# Side-chain replacements in a nanobody against a Desulfovibrio WGR domain

The starting design is a nanobody that sits with its CDR2 loop against a helix of the target, a WGR domain-containing protein from Desulfovibrio. Its CDR1 and CDR3 reach the target's N-terminal loop. All structures are computed, and each effect on binding is a prediction from the modelled interface, not a measurement.

Target: MTYDLPDQSTSGKFWIGEARPEGLMLHWGKQGTSGQQRFIPADKCESNNAVLELEARAAKKLRDGYVLNTTKSSL

Starting nanobody: QVQLVESGGGLVQPRGSLRLSCAASGFTDDILLMSWYRQAPGKEREMVSTIFMYSGITNYSDSVKGRFTISRDNAKNTVYLHMNSLKPEDTAVYYCNAYLGRDNPWGQGTQVTVSS

This is the structural model for those sequences.
Amino acid sequence: MTYDLPDQSTSGKFWIGEARPEGLMLHWGKQGTSGQQRFIPADKCESNNAVLELEARAAKKLRDGYVLNTTKSSL
Amino acid sequence: QVQLVESGGGLVQPRGSLRLSCAASGFTDDILLMSWYRQAPGKEREMVSTIFMYSGITNYSDSVKGRFTISRDNAKNTVYLHMNSLKPEDTAVYYCNAYLGRDNPWGQGTQVTVSS
Repeated sequence: MTYDLPDQSTSGKFWIGEARPEGLMLHWGKQGTSGQQRFIPADKCESNNAVLELEARAAKKLRDGYVLNTTKSSL
Repeated sequence: QVQLVESGGGLVQPRGSLRLSCAASGFTDDILLMSWYRQAPGKEREMVSTIFMYSGITNYSDSVKGRFTISRDNAKNTVYLHMNSLKPEDTAVYYCNAYLGRDNPWGQGTQVTVSS
């Protein structure tokens, strides 16, 4: 499960989460850069569930003013 | 594909209540979250409330917190927006959105008008 949550400005930030069986992969940073990444093993996720951890973090990003990326595929 | 149909909009007095419905049909198993947005004349469309389909976690904009409640009916893939203590500032077209990632359809919108 993947959420792509850029902030509300064209020069803003991006935040992407991907839930995998083994844990939660995060990518974030300034728009147009490689950004940073972090992996949270499933046993460090809420209820040992990467999907629950992802949804909790995505909910917080939405509260912080990020918006869902509804764009079509790049190019 | 996923289609969305909103209903329940109308004219209401201040401090009144309305319930909006958004019925999703099609390949709904892929929906990650559903949201209500609104757009008042001359303003940008803004998020009102979101519900995550796996966890049931809900989010609200500050302007509606404590007055609006989002909920869902698992059996029908229907999401509701319960609006209480309505104000003239809540007047807008309300849109339902389903987030699937690459395909994020919108409903046609339903008008809510709160008389002054």

Numbering runs sequentially along each chain, without an antibody scheme. The binder's F52 lies against the target's Y3, E55, A58, A59 and L62, while the binder's S55 hydrogen-bonds to E55. The binder's L32, L33 and Y99 gather around target Y3. Each design modifies the best one so far, called the incumbent.

## Design 1: S55H

S55H is predicted to weaken affinity for the target. In CDR2, S55 hydrogen-bonds to the target's E55 through both backbone and side chain. With histidine, no reliable pose emerges, perhaps because the ring is too bulky for so close an approach. Serine stays.

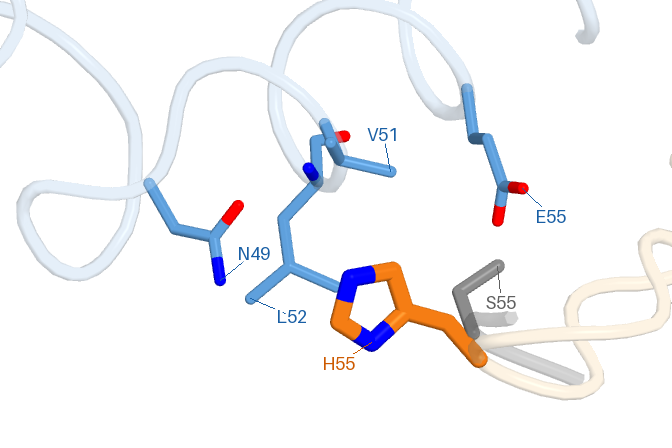
S55H, overlaid on the earlier pose near target N49, V51, L52 and E55, with the old side chain gray, the new one orange and target residues blue. Only one of the repeated predictions is pictured each time, with dashes for its possible hydrogen bonds; the discussion ignores those that don't recur across predictions.

## Design 2: Y54F/N59D

Y54F/N59D likely makes the binder neither tighter nor looser than the incumbent. Both positions lie in CDR2. Without the hydroxyl, F54 loses the target's N49, but still touches V51 and L52 and gains a backbone hydrogen bond to E55. D59 gives up asparagine's bond to the backbone of target A59 and only grazes L62 and R63. Gains and losses may cancel, and neither replacement is kept.

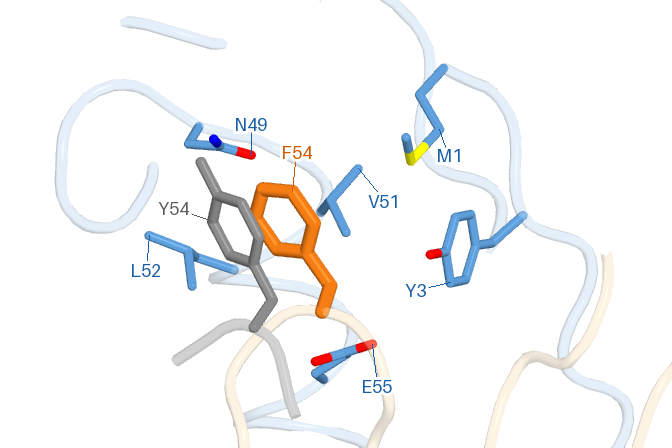
Y54F with target M1, Y3, N49, V51, L52 and E55.

## Design 3: Y54R

With Y54R, the binder is predicted to bind more strongly than the incumbent. Arginine leaves the target's N49 and L52, lies against V51 and E55, and makes a backbone hydrogen bond to E55. The binder's S55 also settles against that glutamate. Phenylalanine made the same backbone bond, so the advantage may come from positive charge near E55, although no salt bridge appears. Y54R is carried forward.

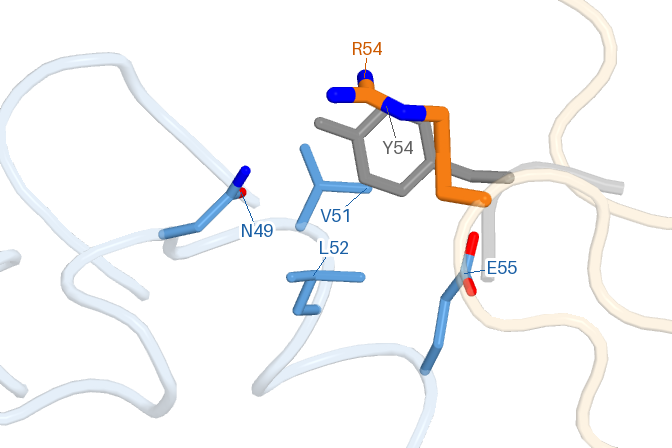
Y54R with target N49, V51, L52 and E55.

## Design 4: M53S/N59Y

The binder with M53S/N59Y is expected to outbind the incumbent. CDR2 position 53 only brushes the target's E55, before and after. Y59 trades the hydrogen bond to the backbone of target A59 for packing across L62 and R63. The binder's framework M47 now meets target L62 and L68, and the binder's T58 forms a backbone hydrogen bond with R63.

An aromatic ring suits a surface of leucine and arginine's aliphatic stem, but neither replacement is tested alone, so the credit belongs to the pair. Both are carried forward.

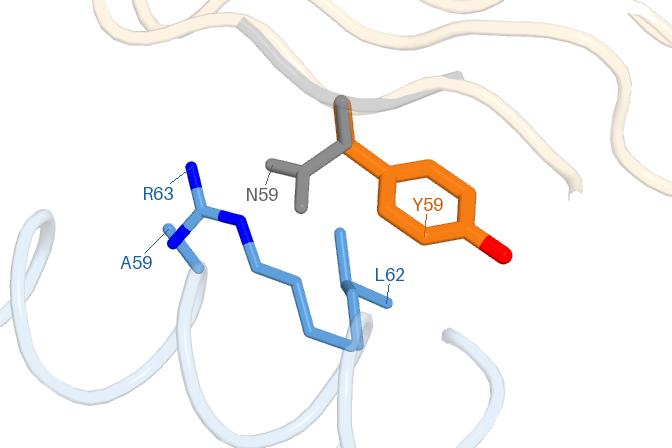
N59Y with target A59, L62 and R63.

## Design 5: R102S

Predicted binding after R102S is on par with that of the incumbent. In CDR3, R102 only skims the target's K72, S73 and L75, and serine makes no lasting contact. There seems to be little to lose here, and the incumbent stands.

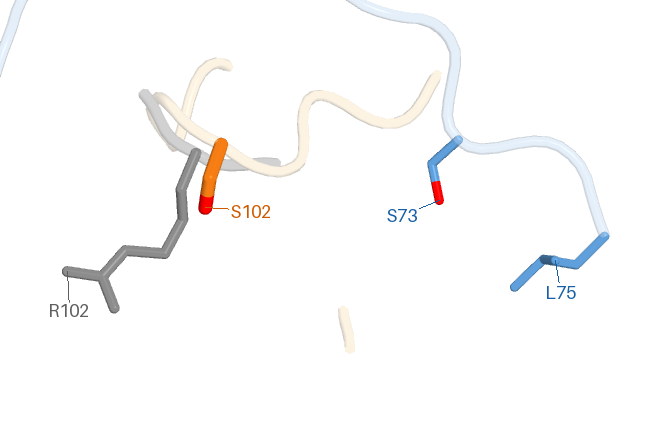
R102S with target S73 and L75.

## Design 6: S55N/R102I

Given S55N/R102I, the binder will likely bind the target far worse. N55 keeps the backbone bond and packing with the target's E55, but loses the side-chain hydrogen bond. I102 remains marginal, near target K72 and S73. The binder's I57 slides from target A56 to A59, and its T58 loses the bond to R63. Since position 102 tolerates serine, suspicion falls on S55N, though it is not isolated. Both are dropped.

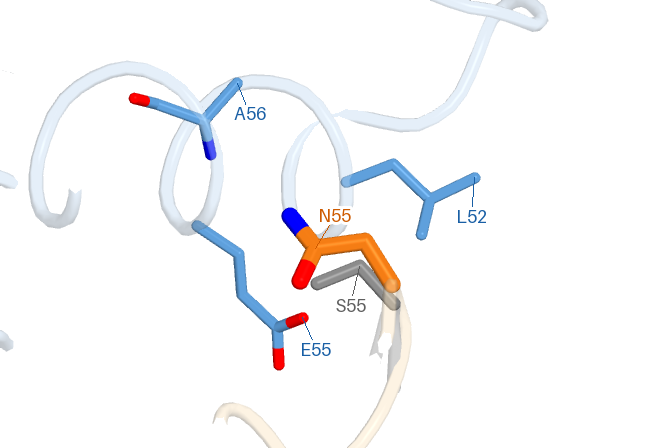
S55N with target L52, E55 and A56.

## Design 7: F52S

F52S is predicted to weaken affinity sharply. The CDR2 phenylalanine covers the target's Y3, E55, A58, A59 and L62, and with serine the complex has no dependable pose. Alanines on a helix leave room for a large ring, which a small polar side chain presumably cannot fill. F52 stays.

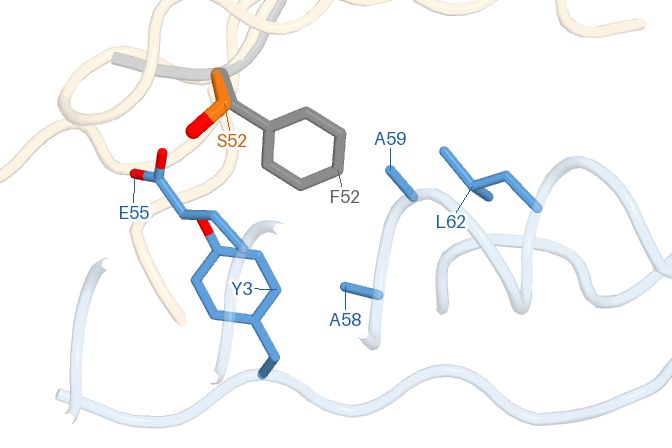
F52S, overlaid on the earlier pose, with target Y3, E55, A58, A59 and L62.

## Design 8: T28V

T28V likely leaves the binder about as tight as the incumbent. Neither threonine nor valine at this CDR1 position makes steady contact with the target, which probably explains the indifference. The replacement is not kept.

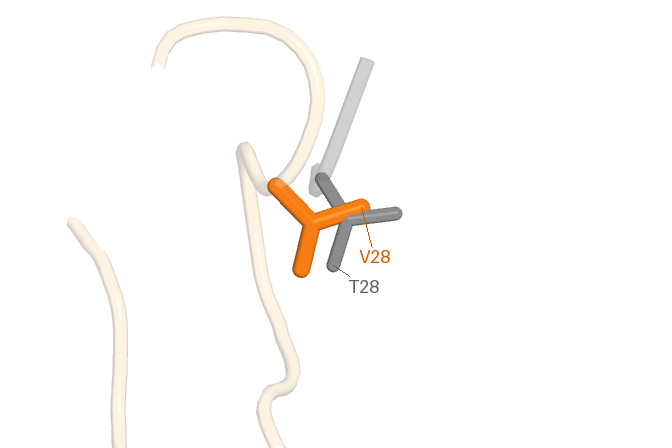
T28V, with no target residue close enough to draw.

## Design 9: L32I

With L32I, the binder is predicted to bind far more weakly than the incumbent. In CDR1, L32 rests on the target's M1 and Y3 and makes a backbone hydrogen bond to Y3. Isoleucine retains only the Y3 packing and gains nothing in exchange. It is just as hydrophobic, so its branching next to the backbone may be what fits poorly. L32I is discarded.

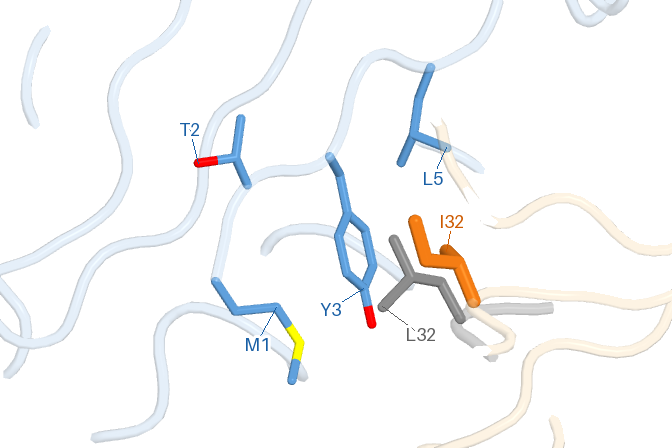
L32I with target M1, T2, Y3 and L5.

## Design 10: F52M/S55H

The binder with F52M/S55H is expected to underperform the incumbent by a wide margin. No convincing pose replaces the one in which its F52 covers the target helix and its S55 grips target E55. Histidine alone already unsettled the starting design, so this result says little about methionine. Neither is kept.

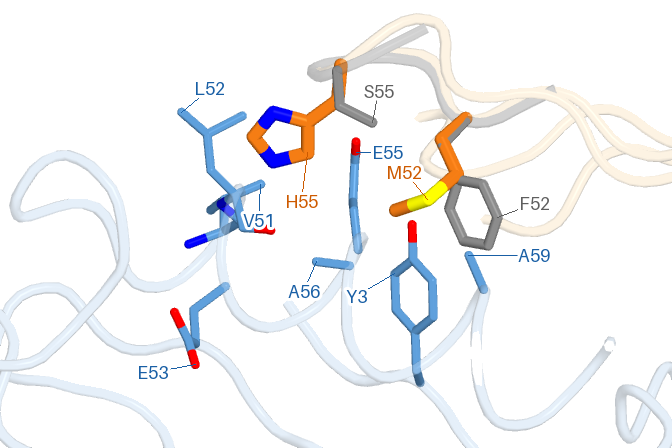
F52M/S55H, overlaid on the earlier pose, with target Y3, V51, L52, E53, E55, A56 and A59.

## Design 11: S53Y

Modelled binding after S53Y is level with that of the incumbent. Tyrosine, like serine and methionine before it, hardly reaches the target's E55. Even within CDR2, a side chain that scarcely meets the target can apparently vary widely in size. Serine remains.

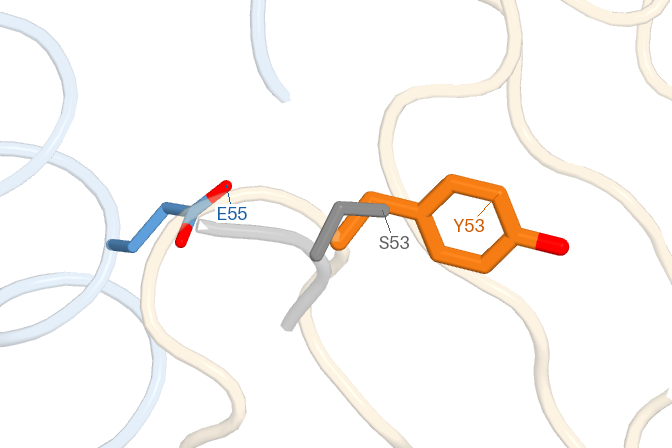
S53Y with target E55.

## Design 12: R102L

Given R102L, the binder will likely bind about as before. Leucine grazes the target's K72 and S73 and loses arginine's faint touch on L75. Charged, small polar and hydrophobic side chains thus seem interchangeable here, and the incumbent stands.

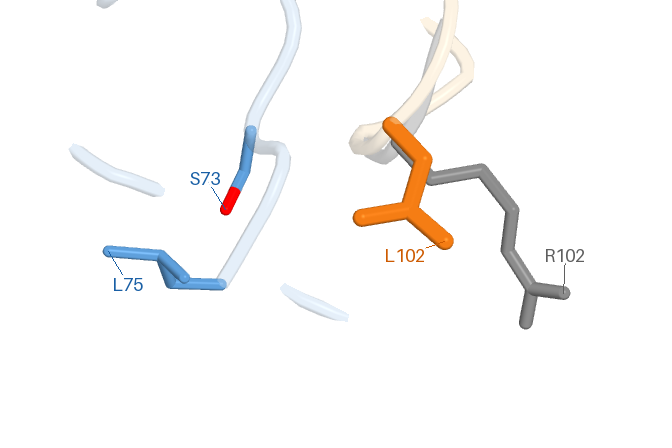
R102L with target S73 and L75.

## Design 13: L32R

L32R is predicted to improve affinity greatly. Like isoleucine, arginine keeps the packing on the target's Y3 while losing M1 and the backbone bond to Y3. It also forms a salt bridge with target D4 and hydrogen-bonds to that residue's backbone. A long, positively charged side chain suits an aromatic ring beside an acid, which plausibly explains the gain.

The surroundings adjust too. The binder's L33, F52 and R54 pick up target P6, L5 and Y3, respectively. Its T50 leaves target L62, and its Y99 loses L68 and the bond to the D4 backbone. L32R joins the incumbent.

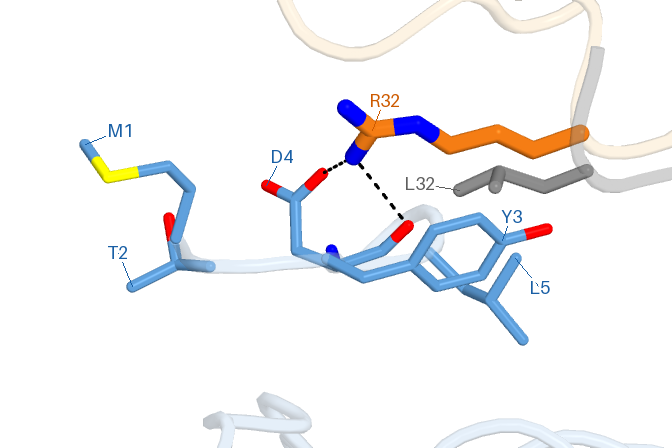
L32R with target M1, T2, Y3, D4 and L5.

## Design 14: F52L/Y99E

F52L/Y99E likely makes a much looser binder than the incumbent. The binder's F52 spans target L5 and the helix, while Y99 in CDR3 now hydrogen-bonds to target D4 and lies along D4, L5 and P6. The variant has no trustworthy pose. Leucine may underfill the helical patch and glutamate may repel D4, but the two effects cannot be separated. Both are dropped.

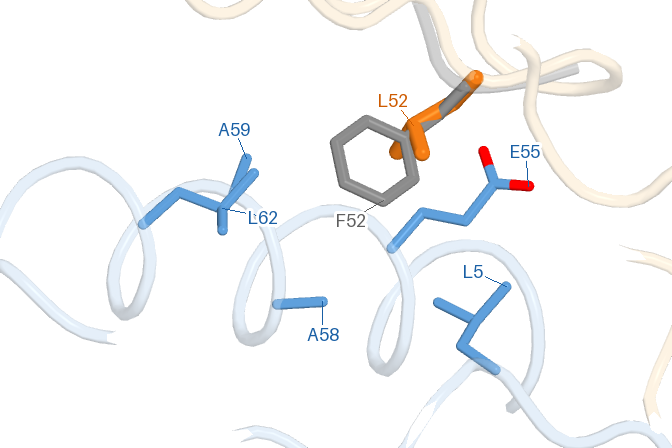
F52L with target L5, E55, A58, A59 and L62.

## Design 15: N104S

With N104S, the binder is predicted to bind about as strongly as the incumbent. In CDR3, N104 leans on the target's T70, which the shorter serine only just reaches. That contact appears to contribute little, and the incumbent stands.

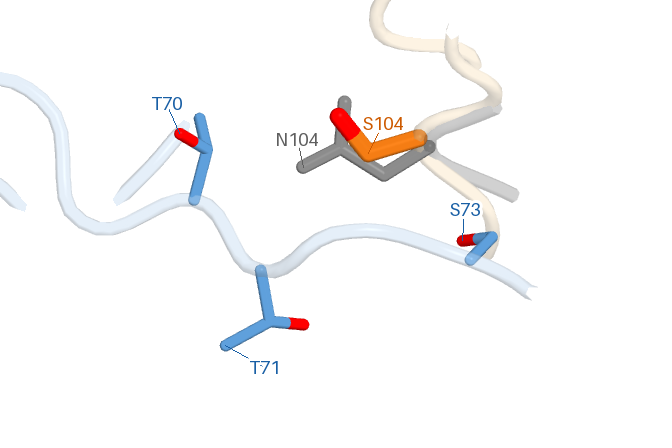
N104S with target T70, T71 and S73.

## Design 16: N104Q

The binder with N104Q is expected to match the incumbent. Glutamine keeps the packing on the target's T70 and adds a hydrogen bond to the backbone of N69. The bond brings no evident benefit, perhaps because it merely replaces one to water. N104 stays.

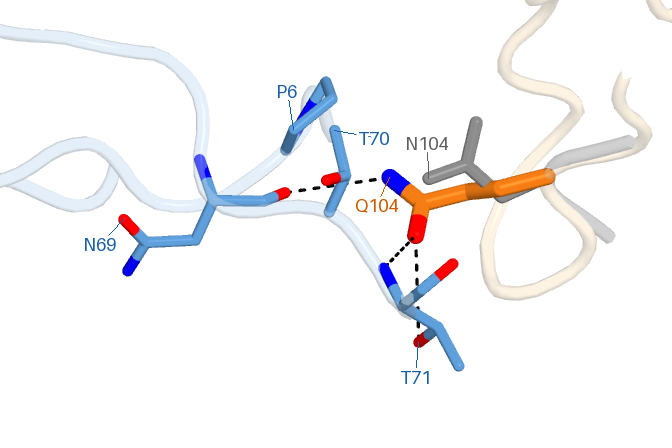
N104Q with target P6, N69, T70 and T71.

## The resulting nanobody

The best overall is design 13, carrying L32R/M53S/Y54R/N59Y. It has a confidently modelled interface and is predicted to bind far better than the start.

Final nanobody: QVQLVESGGGLVQPRGSLRLSCAASGFTDDIRLMSWYRQAPGKEREMVSTIFSRSGITYYSDSVKGRFTISRDNAKNTVYLHMNSLKPEDTAVYYCNAYLGRDNPWGQGTQVTVSS

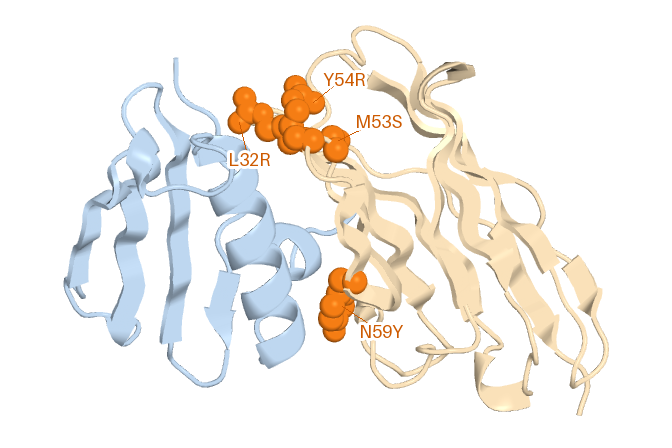
The final complex, target pale blue and binder pale orange, with side chains that differ from the start as orange spheres.

## What this target wants from a binder

The predictions favor a hydrophobic center flanked by polar contacts to the target's acids. On the binder, that means phenylalanine at 52 over target A58, A59 and L62, a small serine at 55 bonding to E55, and arginines at 32 and 54, near target D4 and E55 respectively. Tyrosines at binder positions 59 and 99 cover target L62 and R63 and the N-terminal loop, though neither is tested alone.

The predictions disfavor serine at binder position 52, histidine at 55 and isoleucine at 32. Asparagine at 55, leucine or methionine at 52, and glutamate at 99 are suspect, but appear only in pairs. Binder positions 28, 53, 102 and 104 tolerate the single replacements tried, with no predicted gain.